# A nanobody against a Pseudomonas DUF3077 protein, substitution by substitution

The nanobody covered a largely helical surface of a DUF3077 domain-containing protein from Pseudomonas, where nonpolar side chains lay among histidines and charged residues. All structures and outcomes here were computed, and none was confirmed by experiment.

Target sequence: MTDIAFLPEEAKQRWRDLTHAMAIMGLGHLARLYGQLEGYIMALLDFGRVTAPQGKQLLKAAADLFAQCRSEYLKHKQKPRRHIAGAVGERIEQSQRRSQRVC

Starting nanobody: QVQLVETGGGLVQAGGSLRLSCAASGSTLSTYWVGWFRQAPGKEREFVATILSSQVTTYYADSVKGRFTISRDNGKNMVYLQMHSLKPEDTAIYYCAAWDKSKFVLIFSLQYWGQGTQVTVSS

This is the structural model for those sequences.
């Protein structure tokens, strides 16, 4: 987990929103979301809201996250038979109470 | 832990509208992110919409942007998906899912899913 405690509260919220969106929206949206995050970090640098070392750390963390998300999305694309259908099955196998049973 | 139940699916003609509801029980949604996903026959489950830090912080799949609106009613512990200008390509089982705000999770590790509600859009 990247340390973002030094960011203003609005910037923390933006970081959380964009990083979570990168992780859930799928491969087709990933590059655009990463570009939004990168642009936001550059704005923080341009307006002096973070130091140069802090900005470098954020840019590296964003790039690392992009690579991680891309790798995971591509891995699941390469396993279409069981694991495409298994996203629900993995949740079921975790034995968590499914709302299907609530109905 | 939270349980989710989707309602509001059905058969509708192309160009029509539906509103899906996701009711949460067992816990409040205030500590969870919530999103809508869908799966058409023979296809991967795909992201549709999510509402994150506030109702103005919404994200949509490109295929539904401008036609679908996600919203949340914290008082009723409900999340909604208002769908307009429906197309046959929107035919799918629609699922809501929730994940803990305090955790970073990939879509493949989402824990709490509803049973799904069928949306069928005829020509």
């Amino acid at each position: 987990m990247t340390d973002i405690a030094f960011l203003p509260e609005e910037a923390k919220q933006r970081w959380r929103d964009l990083t979570h969106a990168m992780a859930i929206m799928g491969l087709g949206h990933l590059a655009r979301l990463y570009g939004q995050l990168e642009g936001y970090i550059m704005a923080l640098l341009d307006f002096g809201r973070v130091t140069a070392p802090q900005g470098k750390q954020l840019l590296k963390a964003a790039a690392d996250l992009f690579a991680q998300c891309r790798s995971e999305y591509l891995k699941h694309k390469q396993k279409p038979r069981r694991h495409i259908a298994g996203a629900v099955g993995e949740r079921i196998e975790q034995s968590q109470r499914r709302s299907q049973r609530v109905c | 832990q939270v349980q989710l139940v989707e309602t509001g699916g059905g058969l509708v003609q192309a160009g029509g509208s539906l509103r899906l509801s996701c009711a949460a029980s067992g816990s409040t949604l205030s500590t969870y992110w919530v999103g809508w996903f869908r799966q058409a026959p023979g296809k991967e489950r795909e992201f549709v919409a999510t509402i994150l830090s506030s109702q103005v912080t919404t994200y949509y799949a490109d295929s539904v942007k401008g036609r679908f609106t996600i919203s949340r009613d914290n008082g009723k512990n409900m999340v909604y998906l208002q769908m307009h200008s429906l197309k046959p390509e929107d035919t799918a089982i629609y699922y809501c899912a929730a994940w803990d705000k305090s955790k970073f999770v990939l879509i493949f590790s989402l824990q709490y899913w509803g049973q799904g509600t069928q949306v069928t859009v005829s020509s």

Numbering is sequential along each chain, rather than following an antibody scheme. The binder's CDR1, CDR2 and framework met the target between Asp17 and Leu33, while CDR3 also reached from Leu65 to His76. Each trial altered the best design so far, called the reference, and was compared with it.

## Trial 1: L106I

Binder Leu106, in CDR3, rested against target Ala23 and Glu72. Per the model, L106I probably left recognition of the target intact, and the reference stayed. The binder shifted, and isoleucine only grazed target Ala23 and Ile24. Keeping the side chain's size and nonpolar character may have been enough.

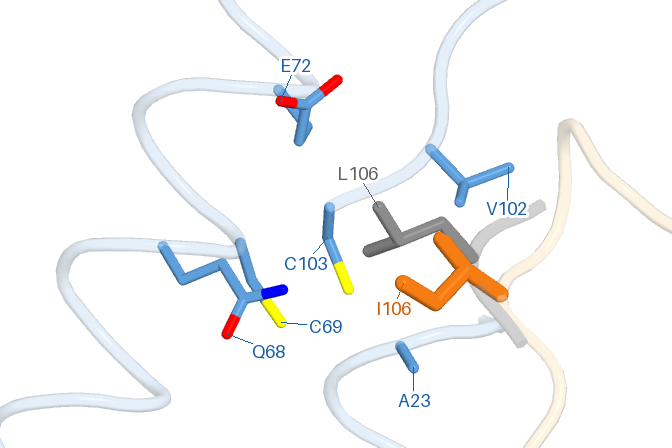
L106I near target Ala23, Cys69 and Glu72, with the old side chain gray, the new one orange and target residues blue. These views use one predicted model apiece and draw its polar contacts as dashes; the text counts only contacts that most of the models share.

## Trial 2: S109D

Binder Ser109, in CDR3, had no lasting contact with the target. Scoring S109D suggested better binding, and it was carried forward. In an adjusted pose, aspartate met target Arg98 and binder Phe104 reached target Cys103. An acid plausibly suited the target's arginine-rich tail, although no salt bridge was seen.

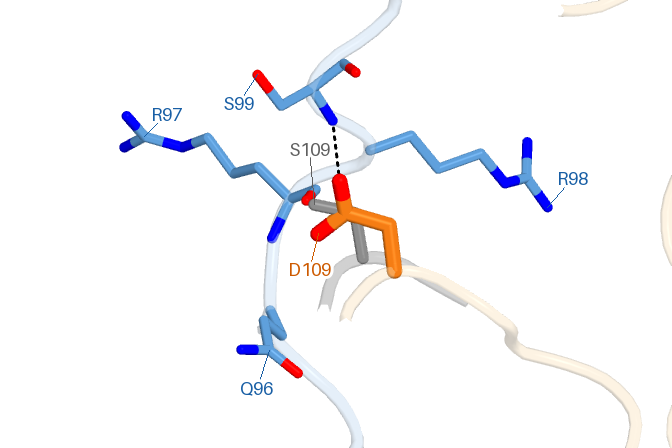
S109D with target Gln96, Arg97, Arg98 and Ser99.

## Trial 3: Y59Q, K101I and L106K

Binder Tyr59, in CDR2, lay against target Leu18, Ala21, Met25 and Leu33. In CDR3, Lys101 brushed target His20, and Leu106 met Ala23 and Glu72. Grafting the three substitutions onto the reference greatly loosened its predicted grip, so they were dropped. The variant could not be placed reliably. Polar side chains at two nonpolar contacts were a plausible cause, but no single substitution could be blamed.

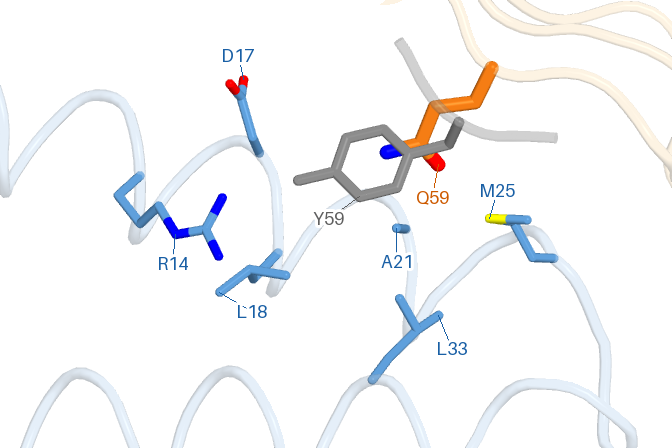
Y59Q with target Leu18, Ala21, Met25 and Leu33.

## Trial 4: L52I, Y59W and L106I

Binder Leu52, in CDR2, touched target Asp17. Tyr59 covered the target's Leu18 to Leu33 patch, and Leu106 met its Ala23 and Glu72. With this set in place, the reference was predicted to remain the better binder.

Ile52 and Trp59 kept the old partners, and Ile106 added target Cys69 and Tyr73. However, the binder moved, parting its Ser53 from target Gln13 and its Phe104 from target Cys103. The altered shapes may together have disturbed the overall fit.

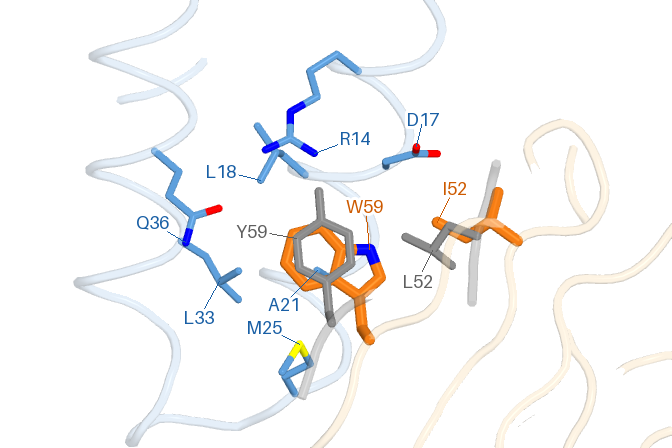
Y59W and L52I with target Asp17, Leu18, Ala21, Met25 and Leu33.

## Trial 5: V105L

Binder Val105, in CDR3, made glancing contact with target Ala23 and Ile24. V105L kept predicted affinity about unchanged and was not adopted. Leucine also skimmed target Ser99, and binder Asp62 settled against target His29. Position 105 seemed too peripheral for an extra carbon to matter.

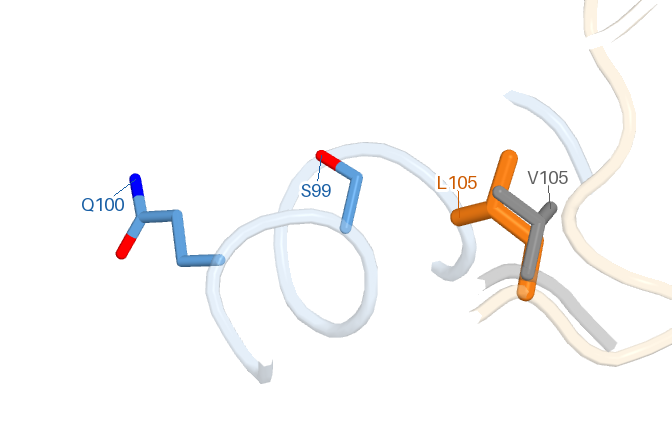
V105L with target Ser99 and Gln100.

## Trial 6: V105R, F108P and Q111W

Within the binder's CDR3, Val105 grazed target Ala23 and Ile24, Phe108 lay against target Glu72, Tyr73 and His76, and Gln111 had no regular partner. Per the model, this combination probably impaired recognition severely, and it was discarded. No dependable complex emerged. Proline removed an aromatic ring and would restrict the loop's backbone, but the other substitutions could also have contributed.

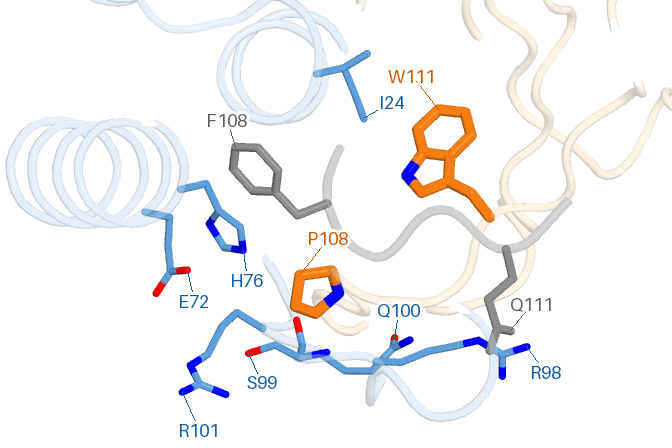
F108P and Q111W, overlaid on the earlier design's pose, near target Glu72, His76 and Arg98.

## Trial 7: L52Y

Binder Leu52 sat against target Asp17. Scoring L52Y suggested poorer binding, so leucine stayed. Tyrosine touched both Asp17 and His20 on the target, but the binder shifted and its Phe104 left target Cys103. Binder Lys65 also moved away from target Arg32, yet easing that like-charge pairing did not compensate. The ring may have been an awkward fit beside the helix.

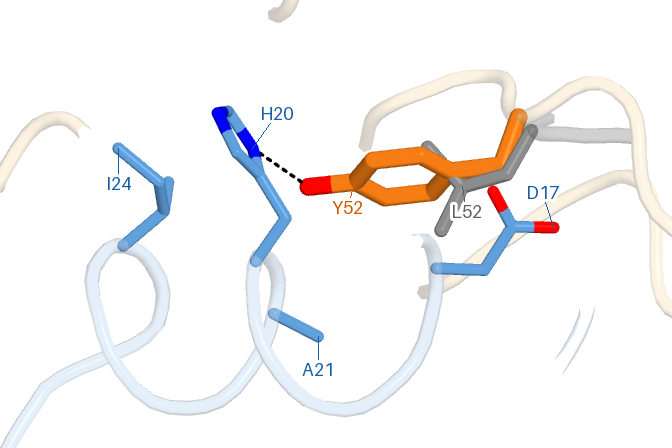
L52Y with target Asp17, His20, Ala21 and Ile24.

## Trial 8: L106N

Binder Leu106 spanned target Ala23 and Glu72. Grafting L106N onto the reference sharply weakened its modelled grip, and it was set aside. Asparagine found no stable partner. As the binder moved, its Asp62 lost a backbone hydrogen bond to target His29, and its Phe104 left target Leu65. Since similarly sized isoleucine had been tolerated, polarity was the likely problem.

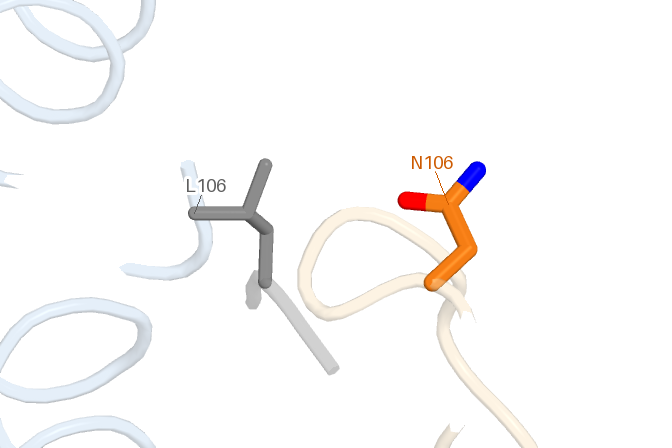
L106N, with the old binder overlaid on the new pose and no target residue near enough to draw.

## Trial 9: K103F, F104H and L110I

In the binder's CDR3, Lys103 skimmed target His20 and Leu110 touched target Ile24. Phe104 contacted target Thr19, His20, Ala23, Leu65 and Cys103. Against this variant, the reference was expected to be by far the better binder, and it stayed.

Phe103 had no consistent partner, His104 reached only target Met1, and Ile110 still met Ile24. In the altered pose, binder Trp99 gained target His20, but binder Ser53 lost Gln13 and its hydrogen bond to Asp17, and Tyr59 lost Leu18. The more polar histidine may have suited the Leu65 site poorly, though it was not tested alone.

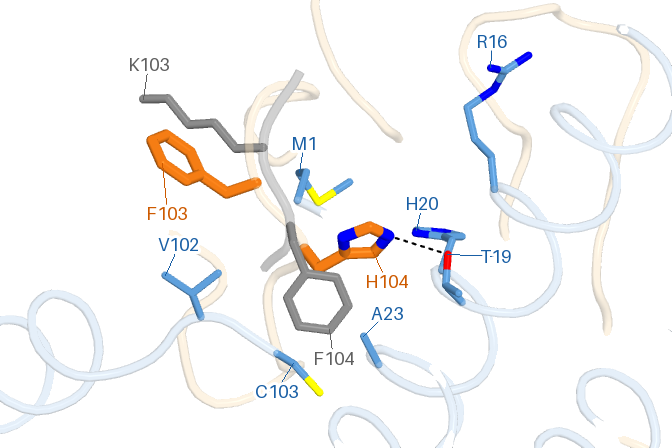
F104H and K103F with target Met1, Thr19, His20 and Ala23.

## Trial 10: Y59N

Binder Tyr59 covered target Leu18, Ala21, Met25 and Leu33. Y59N lowered predicted affinity and was not kept. Asparagine reached only Met25, and the repositioned binder lost the salt bridge between its Asp62 and target Arg32. A short amide probably could not cover this nonpolar patch as a ring did.

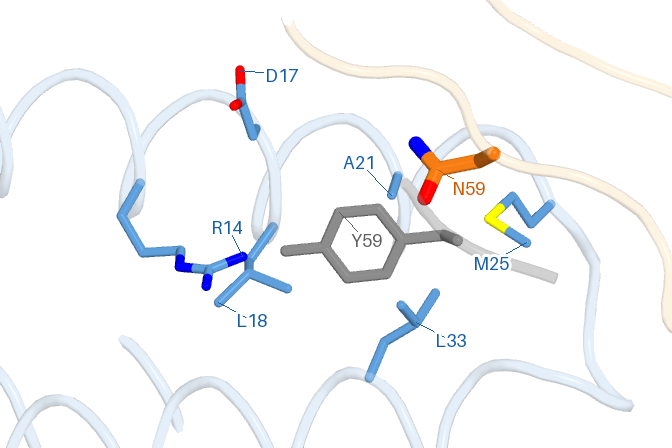
Y59N with target Leu18, Ala21, Met25 and Leu33.

## Trial 11: Y112I

Binder Tyr112, at the end of CDR3, made no persistent target contact. Per the model, Y112I probably preserved recognition, and the reference was unchanged. Isoleucine also stayed clear of the target, which likely explained the indifference.

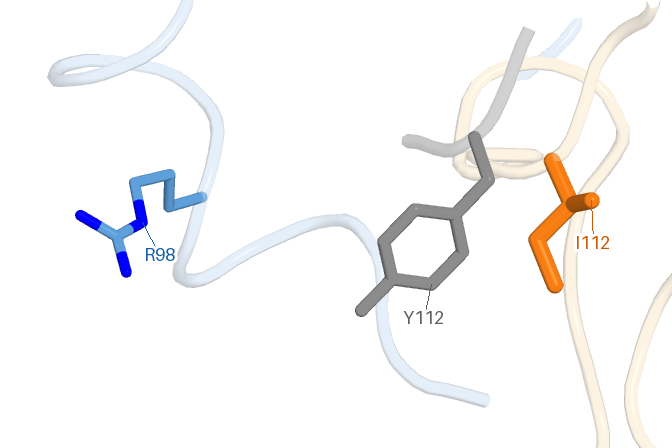
Y112I with target Arg98.

## Trial 12: L106F

Binder Leu106 still bridged target Ala23 and Glu72. Scoring L106F pointed to better binding, and this variant became the reference. Phenylalanine kept both partners and added target Gln68 and Cys69, although a shift parted binder Phe104 from target Cys103. The larger nonpolar ring apparently filled the space between the helical stretches more completely.

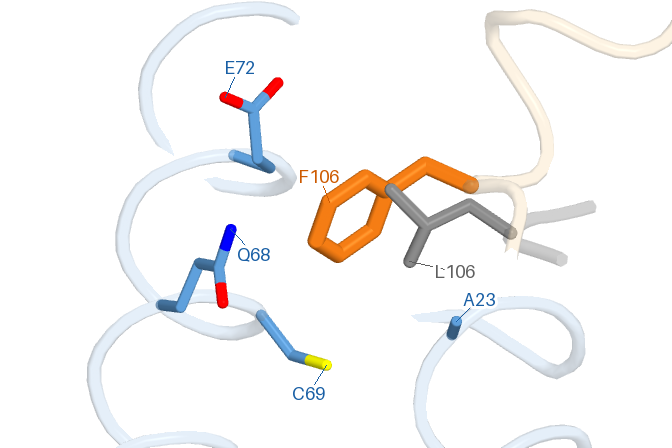
L106F with target Ala23, Gln68, Cys69 and Glu72.

## Trial 13: Q55S, T57S and F104I

In the binder's CDR2, Gln55 had no steady partner and Thr57 leaned on target Asp17. In CDR3, Phe104 touched target Thr19, His20, Ala23 and Leu65. Grafting this set onto the reference improved its predicted grip, and all three were carried forward.

Ser55 remained out of contact, Ser57 hydrogen-bonded to target Asp17, and Ile104 retained Thr19 and Leu65. The binder resettled, gaining a backbone hydrogen bond from its Ser53 to Asp17. Target His20 gained hydrogen bonds with binder Trp99 and the backbone of Lys101. Smaller side chains may have let these polar groups meet, but the credit belonged to the set.

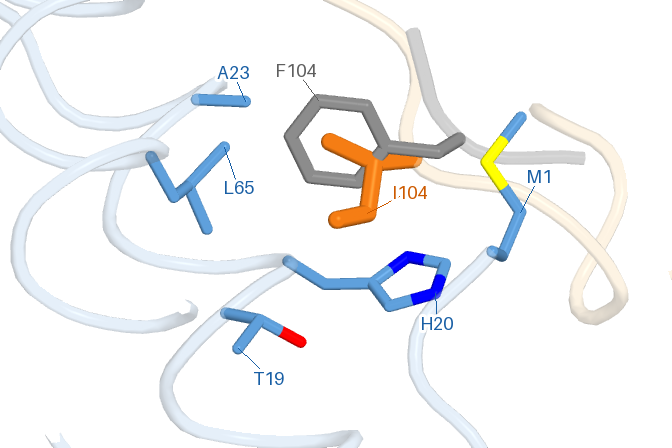
F104I with target Thr19, His20, Ala23 and Leu65.

## Trial 14: I107R

Binder Ile107, in CDR3, formed a backbone-to-backbone hydrogen bond with target Ala23 and rested on Ile24. With I107R, the reference was predicted to be roughly matched, so it stayed. Despite some movement, arginine kept both contacts and hydrogen-bonded to the backbone of target Ile24 and Met25. The shared main-chain bond may have mattered more than the side chain.

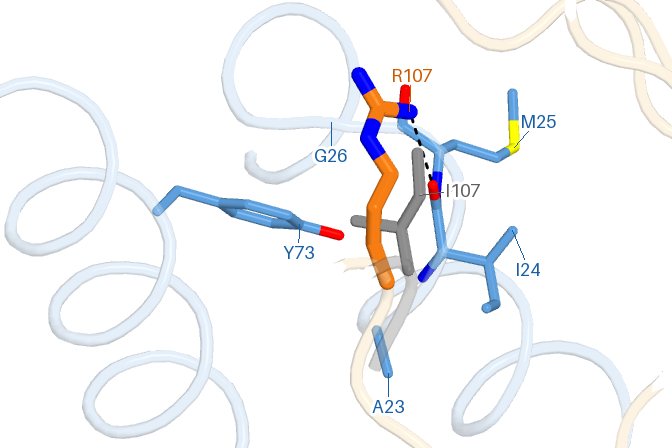
I107R with target Ala23, Ile24, Met25 and Gly26.

## Trial 15: D109Y

By this point, binder Asp109 no longer held a steady target contact. D109Y left computed affinity about level, and aspartate was retained. In a shifted pose, tyrosine lay against target Glu72 and hydrogen-bonded to it. The contacts did not explain why this brought no gain.

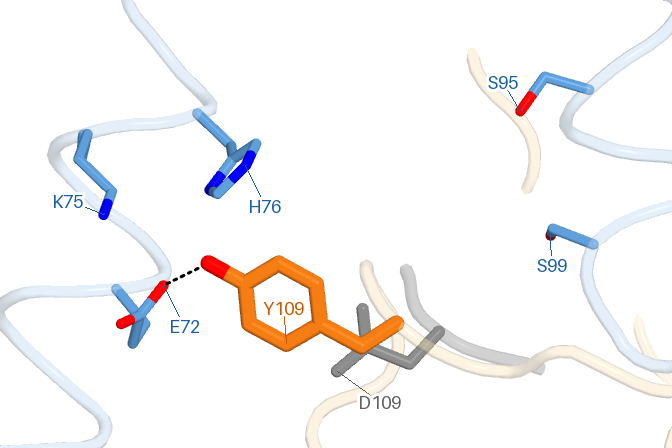
D109Y with target Glu72, Lys75 and His76.

## Trial 16: Y59N

In the current reference, binder Tyr59 touched target Asp17 as well as Leu18, Ala21, Met25 and Leu33. Per the model, Y59N probably impaired recognition, this time severely, and tyrosine stayed. Asparagine merely brushed Asp17, Ala21 and Met25. The binder moved, losing the backbone hydrogen bonds from its Ser53 to target Asp17 and its Lys101 to target His20. The ring may have helped hold that network in register.

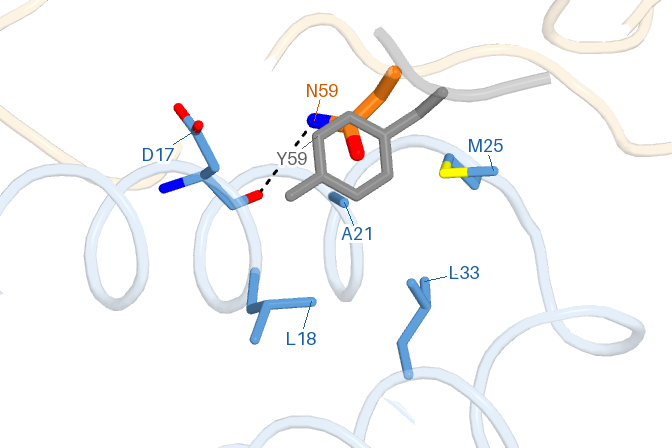
Y59N with target Asp17, Leu18, Ala21, Met25 and Leu33.

## Trial 17: I104A

Binder Ile104 nestled against target Thr19 and Leu65. Scoring I104A suggested much poorer binding, and it was dropped. Alanine only grazed target His20. In the displaced binder, Ser53 gained a hydrogen bond to target Gln13 but lost its backbone bond to Asp17, and both Trp99 and Lys101 lost their bonds to His20. A methyl group was probably too small to anchor the loop.

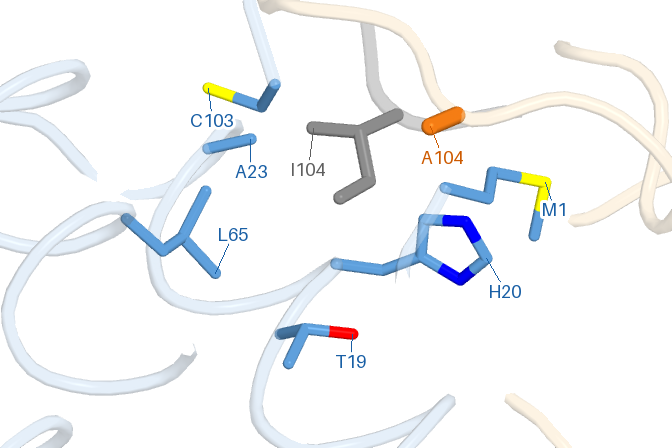
I104A with target Thr19, His20, Ala23 and Leu65.

## Trial 18: K101V

Binder Lys101 hydrogen-bonded through its backbone to target His20. Grafting K101V onto the reference greatly loosened its predicted grip, so lysine remained. Valine scarcely reached His20, and as the binder shifted, its Trp99 bond to His20 and Ser53 backbone bond to Asp17 also disappeared. Branching next to the backbone may have disfavored the loop shape needed for these bonds.

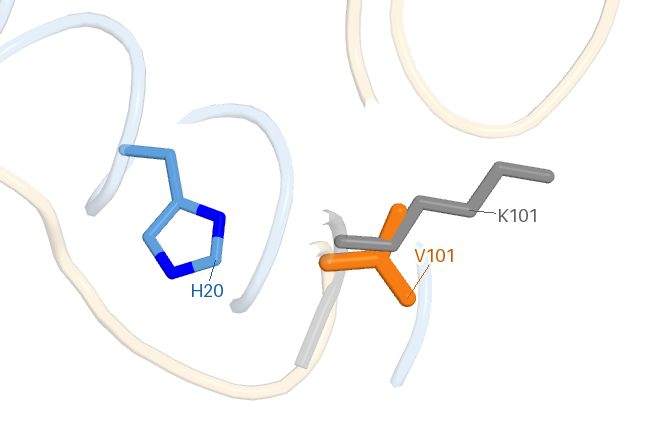
K101V with target His20.

## The resulting design

The best design came from trial 13 and carried Q55S, T57S, F104I, L106F and S109D. It was predicted to bind far better than the starting nanobody, with a confidently modelled interface.

Final nanobody: QVQLVETGGGLVQAGGSLRLSCAASGSTLSTYWVGWFRQAPGKEREFVATILSSSVSTYYADSVKGRFTISRDNGKNMVYLQMHSLKPEDTAIYYCAAWDKSKIVFIFDLQYWGQGTQVTVSS

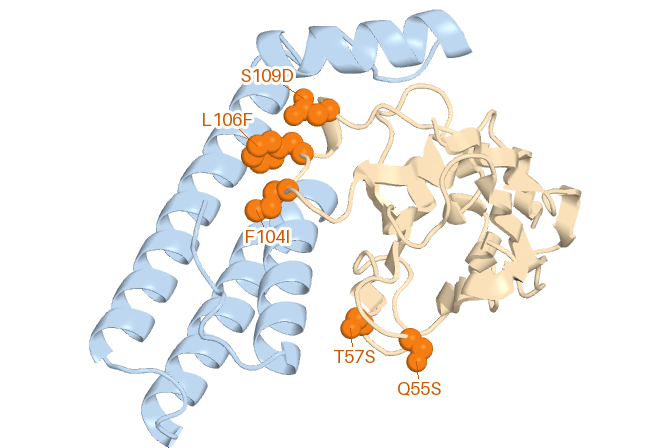
The final complex, with the target pale blue, the binder pale orange and side chains that differ from the start as orange spheres.

## What this target wants from a binder

The predictions favored substantial nonpolar side chains at three binder positions: tyrosine at 59 over target Leu18, Ala21, Met25 and Leu33; isoleucine at 104 against target Thr19 and Leu65; and phenylalanine at 106 between target Ala23 and the Gln68 to Glu72 stretch. Binder Phe37, Phe47, Trp99 and Leu110 surrounded target Ile24, and Phe108 met target Tyr73 and His76, though none was varied alone.

The favored design also supplied hydrogen bonds, from binder Ser53 and Ser57 to target Asp17, from Trp99 and the Lys101 backbone to target His20, and from the backbone at 107 to target Ala23. Binder Asp62 paired with target Arg32. Aspartate was preferred to serine at 109, with tyrosine later doing about as well.

The predictions argued against asparagine at 59 or 106, alanine at 104, valine at 101 and tyrosine at 52, while positions 105, 107 and 112 tolerated their single substitutions. An added local contact was often not enough, and the favored designs kept the nonpolar anchors and hydrogen bonds in place together.